A minibinder for a ComF family protein, one substitution at a time

The target is a ComF family protein from Planctomycetaceae bacterium, and the binder is a 69-residue minibinder.

Target sequence: MKFETVVCLGMYAGPLRKSLLSAKWSFSAVQMRSLAALLSSARFHELTDRPFDRIVPIPQHWRQRLVRNFNPASVIAHELAARLKVVCDVHSLRRIFRTRPQKRVSVTQRFANQSGALAVTHPPAVQGQRILIVDDVLTTGATCSEAARVLRAAGARACSVAVLARVLDHSA
Starting design: SIMEMLNPDVPISKEQLEYIINVFREYFPGDMDEVDEIYNDKDLSIDEKIVFVKKIVREIVAYADEAEN

The predicted pose of the binder on its target:
């Protein structure tokens, strides 16, 4: 994993799972902010033991954005930023997708240009910064690990993760 | 929703067109040259711009769907 720590309210199960599903199905920023406020209160010391300069939400996938302008990660990030008095940056980390066939380019560049990827579009904003990456649920951690990788490659000093819930391995 | 506004039979305003363009530029910045050429073409009416831009961005969606499948 390319991030140092994970802060979460709890497991993606029971009442927390039901509350998250309810907030997402109704597109309720109010319910999502309430869950984020609970996270900030219940985990305040964990969130402040390692000071952060900037909070960065995982950007919404393009297909979801075309359906509705509702990103749970952004709602949570704004609430945490307000509570922790840290800059909320919803612009520097983006999902970039290239769809058109490329002519006269290397095979490696062609494959890279065809995939949607997390990218930092404003490196000066993240240079030297301690970044808290925010998402609603942490499953495998692959998305947050990739976000941390591109943020560090752009010059971020350190990356940690805050989510409302995490999924444990079912095999145990 | 943007998906509804992209329907060729759904009329949209200039402001809605600009909103669509901005969202697509965020996600597909490498695919927006033709959109920018059409939008900035002084010889096209806003209605013509809407028709052409909708067609291009619907093609972008189609390619993105294929690439992810």
């Amino acid at each position: 994993m390319k991030f140092e720590t994970v802060v979460c309210l709890g497991m993606y199960a029971g009442p927390l799972r039901k509350s998250l599903l309810s907030a997402k199905w109704s597109f309720s920023a109010v319910q999502m902010r309430s869950l984020a406020a609970l996270l900030s209160s219940a985990r305040f010391h964990e969130l402040t033991d390692r000071p952060f300069d900037r909070i960065v939400p995982i950007p919404q996938h393009w297909r979801q954005r075309l359906v509705r302008n509702f990103n749970p990660a952004s709602v949570i990030a704004h609430e945490l930023a307000a509570r922790l008095k840290v800059v909320c940056d919803v612009h520097s980390l983006r999902r970039i997708f290239r769809t058109r066939p490329q002519k006269r380019v290397s095979v490696t560049q062609r494959f890279a240009n065809q995939s949607g990827a997390l990218a930092v579009t404003h490196p000066p904003a993240v240079q030297g910064q301690r970044i808290l990456i925010v998402d609603d649920v942490l499953t495998t951690g692959a998305t947050c690990s990739e976000a941390a990788r591109v943020l560090r490659a752009a010059g971020a000093r350190a990356c940690s993760v805050a989510v409302l819930a995490r999924v444990l391995d079912h095999s145990a | 929703s943007i998906m509804e506004m992209l329907n060729p039979d759904v009329p949209i305003s200039k402001e809605q067109l600009e909103y669509i363009i901005n969202v697509f530029r965020e996600y597909f910045p490498g695919d927006m040259d033709e959109v920018d050429e059409i939008y900035n073409d002084k010889d096209l009416s806003i209605d013509e711009k809407i028709v052409f831009v909708k067609k291009i961005v619907r093609e972008i969606v189609a390619y993105a769907d294929e690439a992810e499948n």

Every structure and every binding effect described here is computed; plausible as they are, none has been measured.

Trial 1. The starting design is the first incumbent. In its helix 2, Y19 hydrogen-bonds to the target's R65, and E26 rests against the target's R94. What happens with two substitutions together, Y to S at position 19 and E to D at position 26?

Result. Computed binding holds about steady, so the incumbent stays. S19 has no lasting contact with the target, while D26 forms a salt bridge with R94. One plausible reading is that the opposite charges at R94 make up for the contact lost at R65, but the pair can't be separated.

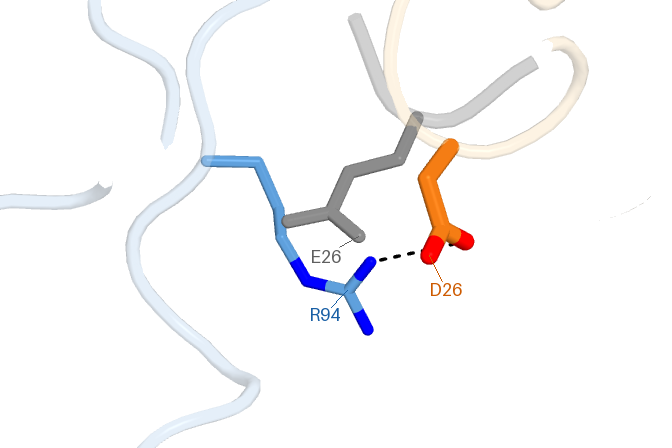
Binder substitution E to D at position 26, shown with target residue R94; the old side chain is gray, the new one orange and the target blue. Here and below, any dashes link polar atoms that lie close in one sampled model; only those that persist from model to model count as bonds in the text.

Trial 2. Binder residue D31 sits in the loop after helix 2. Its side chain hydrogen-bonds to T99 and to the backbone of T99 and R100 on the target, and it lies against both residues. What does D to N at position 31 do?

Result. Computed binding goes up, and this design becomes the incumbent. N31 keeps only the hydrogen bond to T99. Elsewhere, binder F28 lets go of T99 and binder A67 picks up a contact with Q114. The tally of contacts is no richer, so it doesn't explain the gain. What N does keep is a polar group, now without the charge.

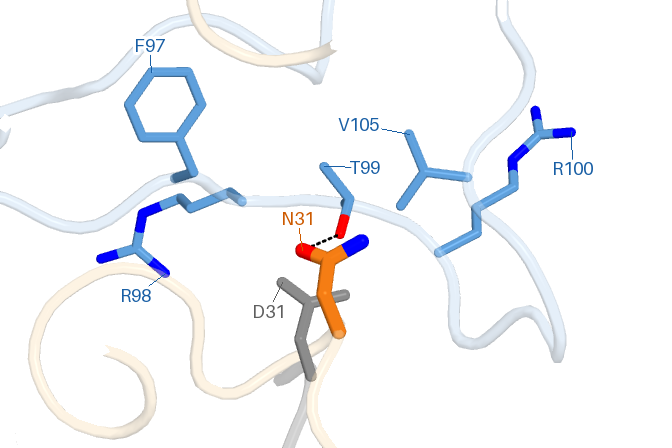
Binder substitution D to N at position 31, shown with target residues F97, R98, T99, R100 and V105.

Trial 3. M3, at the start of the binder's helix 1, pairs with the target's L66 through a backbone-to-backbone hydrogen bond, and its side chain leans on the same residue. How does M to L at position 3 compare?

Result. There is little to choose between them: computed binding is about level, and the incumbent stays. L3 keeps both the backbone pairing and the contact with L66. Both side chains are greasy and similar in size, which probably explains why the swap matters so little.

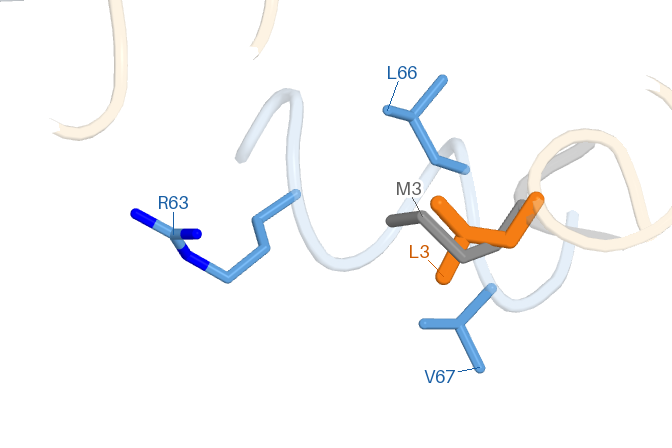
Binder substitution M to L at position 3, shown with target residues R63, L66 and V67.

Trial 4. In helix 4, the small binder residue A64 sits against two aromatic residues of the target, W62 and F97. What follows from A to I at position 64?

Result. Computed binding goes down steeply, and the incumbent stays. The model no longer finds a placement it trusts, so there are no new contacts to read. The likely reason is size: I is much bulkier than A, and the space beside W62 and F97 may not admit it.

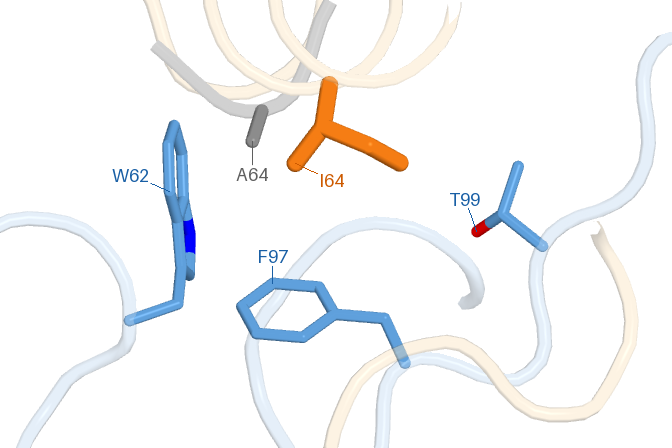
Binder substitution A to I at position 64, shown with target residues W62, F97 and T99.

Trial 5. V23, in the binder's helix 2, lies against the target's R65. What does V to S at position 23 change?

Result. Down goes computed binding, by a plain margin, and the incumbent stays. S23 does make a hydrogen bond to R65, so the contact changes in kind rather than vanishing. Perhaps one polar contact from a smaller side chain doesn't repay the greasy surface that V supplied.

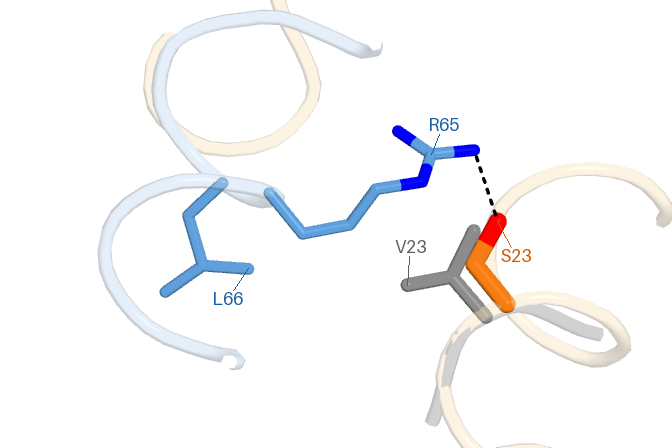
Binder substitution V to S at position 23, shown with target residues R65 and L66.

Trial 6. Two substitutions come together: D to L at position 33 in helix 3, where D has no lasting contact with the target, and E to K at position 68 in helix 4. E68 hydrogen-bonds to the target's H61 and W62 and also lies against W62 and F97. Does this design gain or lose?

Result. It loses: computed binding goes down plainly, and the incumbent stays. L33 still touches nothing lasting, while K68 keeps only the hydrogen bond to H61. Binder Y63 gains F111, and A67 loses Q114. The visible losses are mostly at position 68, where a positive charge may sit poorly near the target's R63, though the pairing leaves the blame unproven.

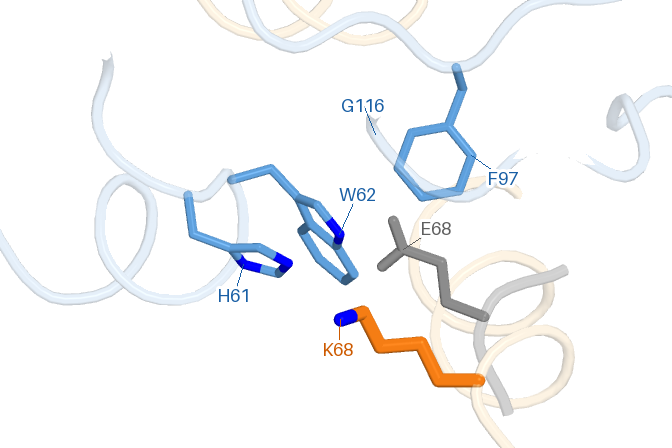
Binder substitution E to K at position 68, shown with target residues H61, W62, F97 and G116.

Trial 7. Y63, in the binder's helix 4, rests against the target's T99 and Q114. What if Y becomes F at position 63, which removes only the hydroxyl?

Result. Computed binding stays about where it was, and so does the incumbent. F63 gives up both contacts for a faint touch on Q102, and binder A67 loses Q114 as well. Since the ranking hardly moves, those contacts may carry little weight in the prediction.

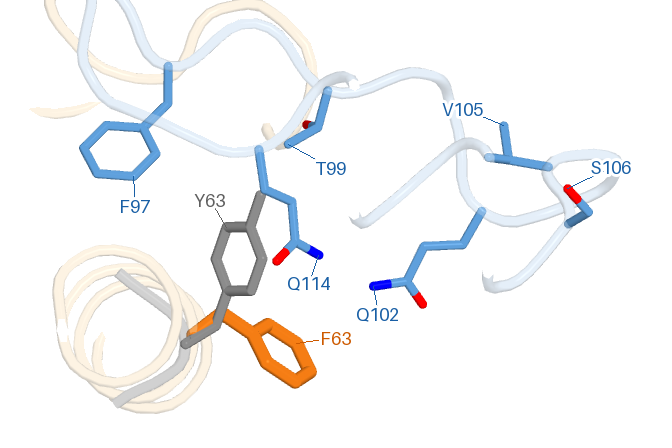
Binder substitution Y to F at position 63, shown with target residues F97, T99, Q102, V105, S106 and Q114.

Trial 8. Three substitutions arrive at once: I to T at position 2, A to I at position 64 and D to F at position 65. I2, in helix 1, has a backbone-to-backbone hydrogen bond with the target's L66 and leans on it. A64 sits against W62 and F97. D65 touches W62 and forms a salt bridge with R63. Where does computed binding go?

Result. It goes down steeply, leaving the incumbent in place. Again the model offers no placement to rely on, so contacts can't be compared. A to I at position 64 gave a similarly steep drop alone, so its bulk may be enough to account for this one. What the changes at 2 and 65 add remains unknown.

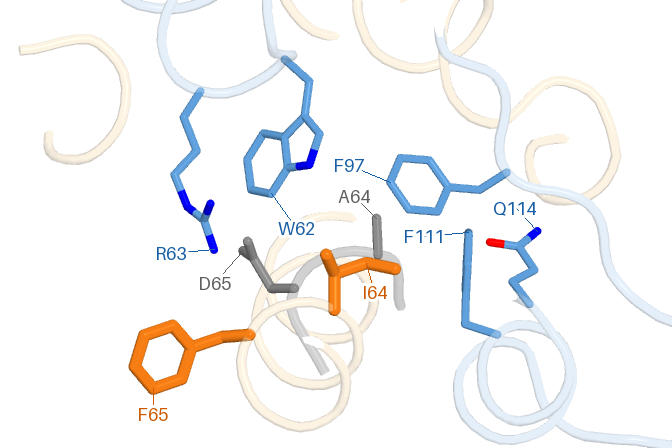
Binder substitutions A to I at position 64 and D to F at position 65, shown with target residues W62, R63, F97, F111 and Q114.

Trial 9. Position 19 returns, with Y19 of the incumbent still hydrogen-bonded to the target's R65. The design takes Y to E there, together with F to R at position 52 in helix 4, where F has no lasting contact with the target. What is the combined effect?

Result. Computed binding goes up sharply, and this design is the new incumbent. E19 forms a salt bridge with R65, R52 still touches nothing lasting, and binder A67 loses Q114. An acid facing a positively charged arginine is a sensible match and may help, but the share owed to position 52 is not known.

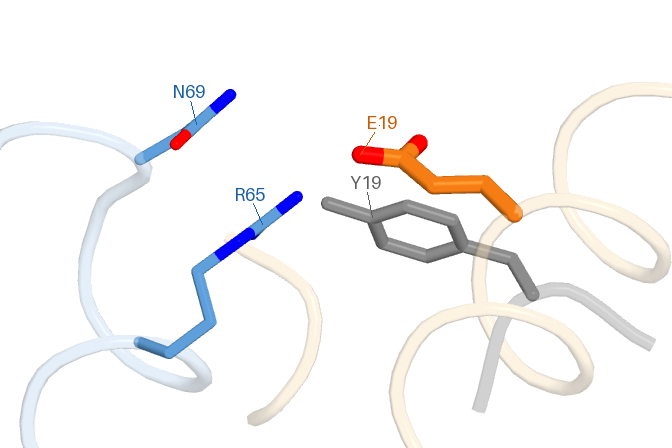
Binder substitution Y to E at position 19, shown with target residues R65 and N69.

Trial 10. Two acids are each shortened by one carbon: E to D at position 26 and E to D at position 68. E26 forms a salt bridge with the target's R94 and lies against it; E68 hydrogen-bonds to H61 and W62 and touches F97. Is the shorter acid as good?

Result. Not in this pair: computed binding goes down steeply, and the incumbent stays. D26 keeps its salt bridge. D68 keeps W62 and F97 and gains a salt bridge with R63, but loses H61, while binder N31 now touches T99. The shorter reach at position 68 may matter, since E to D at position 26 was also present in the level result of Trial 1, but neither change is isolated.

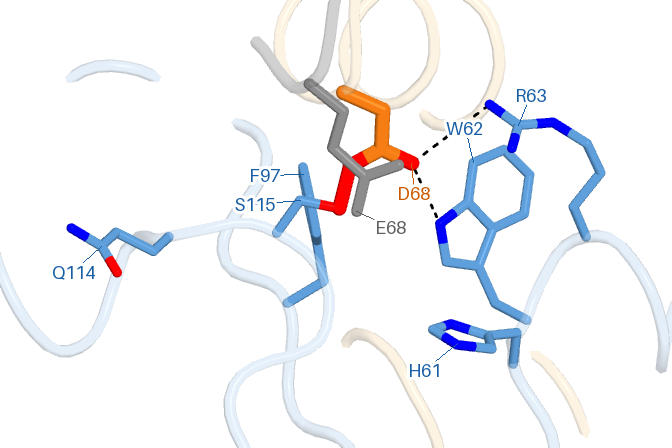
Binder substitution E to D at position 68, shown with target residues H61, W62, R63, F97, Q114 and S115.

Trial 11. Now E26, with its salt bridge to the target's R94, becomes R, and E66 in helix 4, which has a salt bridge with the target's R110, becomes D. What does the pair do?

Result. Computed binding drops steeply, and the incumbent stays. No trustworthy placement emerges for either new residue. An R at position 26 would bring positive charge towards R94, and that repulsion is a likely contributor, though the change at position 66 can't be ruled out.

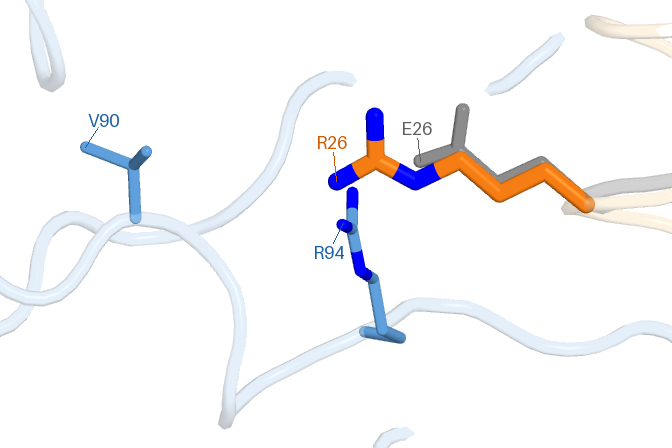
Binder substitution E to R at position 26, laid onto the earlier design's pose, with target residues V90 and R94.

Trial 12. Three substitutions are combined: M to L at position 3, E to K at position 15 and E to K at position 66. M3 pairs with L66 of the target and leans on it, E15 in helix 2 touches nothing lasting, and E66 has its salt bridge with R110. Up or down?

Result. Up: computed binding improves plainly, and this design takes over as the incumbent. L3 repeats M3's contacts, K15 has none that last, and K66 gives up the salt bridge. The contacts therefore don't explain the gain. M to L at position 3 was about neutral alone on an earlier incumbent, which hints that the help comes from elsewhere in the set.

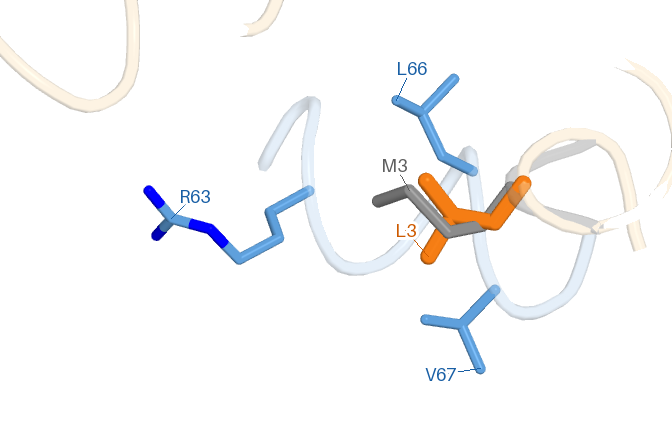
Binder substitution M to L at position 3, shown with target residues R63, L66 and V67.

Trial 13. In this incumbent, E26 only grazes the target's R94, R95 and I96, and A67 in helix 4 lies against F97. What do E to Y at position 26 and A to G at position 67 do together?

Result. Computed binding goes down steeply, and the incumbent stays. Y26 settles against R94, but G67 has no lasting contact. Binder Y27, F28 and N31 gain contacts at F97 and T99, while Y27 loses R95 and both A64 and E68 lose F97. Losing the negative charge near two arginines may hurt, but the pair leaves this open.

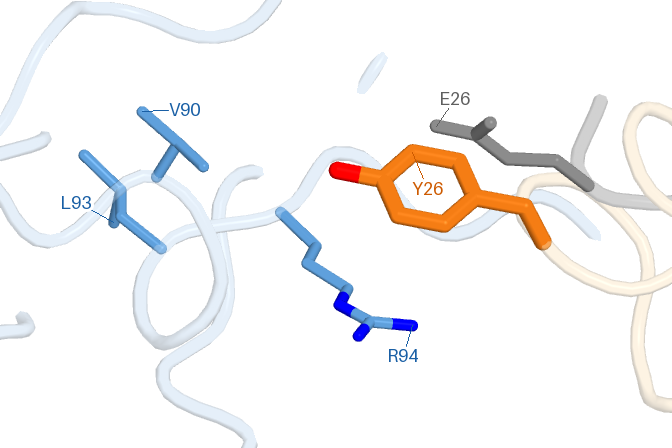
Binder substitution E to Y at position 26, shown with target residues V90, L93 and R94.

Trial 14. The next design has S to T at position 1, L to I at position 3 and A to D at position 64. S1 touches the target's V67, L3 pairs with L66 and leans on it, and A64 sits against W62 and F97. Where does this lead?

Result. Steeply down in computed binding, with the incumbent unchanged. T1 and I3 keep their predecessors' contacts. D64 stays on W62 and gains a salt bridge with R63, plus a hydrogen bond to R63 from its own backbone, but loses F97. Binder A67 also leaves F97, and E68 loses its hydrogen bonds to H61 and W62. A charged group beside aromatic residues is a probable burden, though three changes came together.

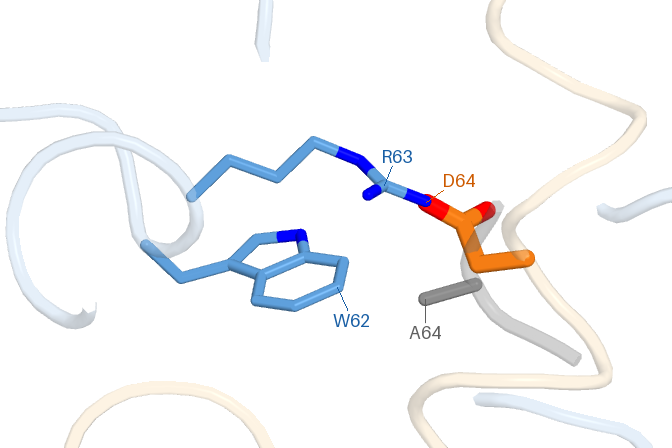
Binder substitution A to D at position 64, with the old binder laid onto the new pose and target residues W62 and R63.

Trial 15. Y27, in the binder's helix 2, touches Q60, H61, W62, R65 and R95 of the target. Its side chain hydrogen-bonds to the backbone of Q60, and its own backbone pairs with that of F97. What does Y to R at position 27 do, with nothing else changed?

Result. Computed binding goes down steeply, and the incumbent stays. The model can't place R27 with confidence. R lacks the aromatic ring and adds positive charge close to R65 and R95, so repulsion is a reasonable suspicion.

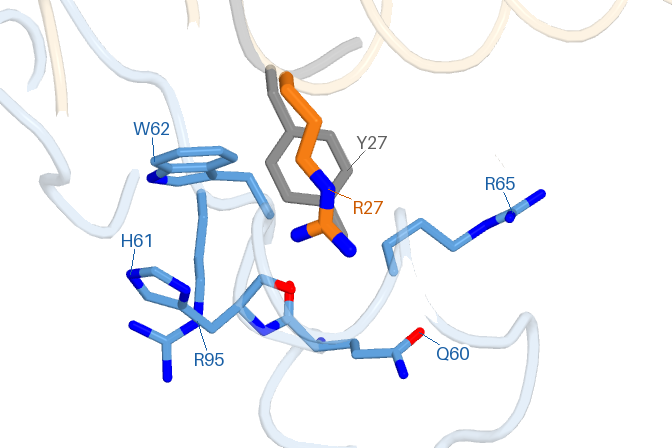
Binder substitution Y to R at position 27, laid onto the earlier design's pose, with target residues Q60, H61, W62, R65 and R95.

Trial 16. The same Y27 is replaced by an uncharged, greasy residue, Y to I, alongside D to E at position 33, where D has no lasting contact. Does I serve position 27?

Result. Computed binding again goes down steeply, and the incumbent stays. I27 touches only W62 and R65, and both hydrogen bonds of Y27 are gone. E33 makes no lasting contact, and binder A67 loses F97. I has neither an aromatic ring nor a hydroxyl, which likely explains much of the loss.

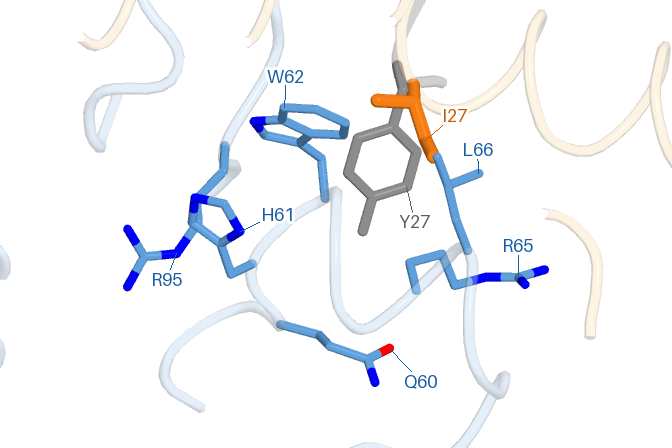
Binder substitution Y to I at position 27, shown with target residues Q60, H61, W62, R65, L66 and R95.

The best design overall is the one from Trial 12. It carries M3L, E15K, Y19E, D31N, F52R and E66K, and its computed binding is far above that of the starting design.

Final design: SILEMLNPDVPISKKQLEEIINVFREYFPGNMDEVDEIYNDKDLSIDEKIVRVKKIVREIVAYADKAEN

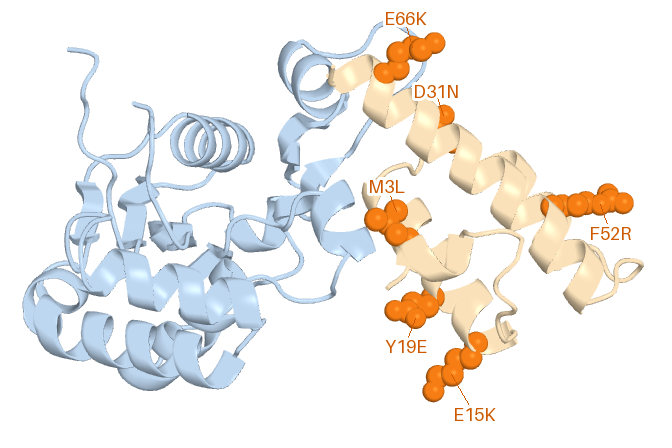
The whole final complex, with the target in pale blue, the binder in pale orange and the side chains that differ from the start as orange spheres.

What this target wants from a binder

The predictions favor Y at position 27, the hub of the interface: its ring spreads over the stretch from Q60 to R65, and its hydroxyl suits the backbone of Q60. Neither R nor I replaces it. They also favor a small, uncharged residue at position 64, beside W62 and F97. I fails there alone, and D fares badly in company.

The target's arginines invite acids. E at position 19 faces R65 in a much improved design, though F52R came with it. E at position 68 looks worth keeping, since K and D both appear in weaker designs, always with a partner. At position 26 an acid seems the safer choice opposite R94: designs with R or Y there fall steeply, but never from that change alone.

Greasy residues suit the edge near L66 and R65. V is preferred to S at position 23, and M and L are about equal at position 3. In the loop, N is preferred to D at position 31, for reasons the contacts don't show. F serves about as well as Y at position 63.

The things to avoid, then, are bulk at position 64, the loss of the aromatic ring at position 27, and added positive charge facing the arginines. Positive charge is not bad everywhere, though: K15, R52 and K66 all belong to the best predicted design, without lasting contacts to explain their part.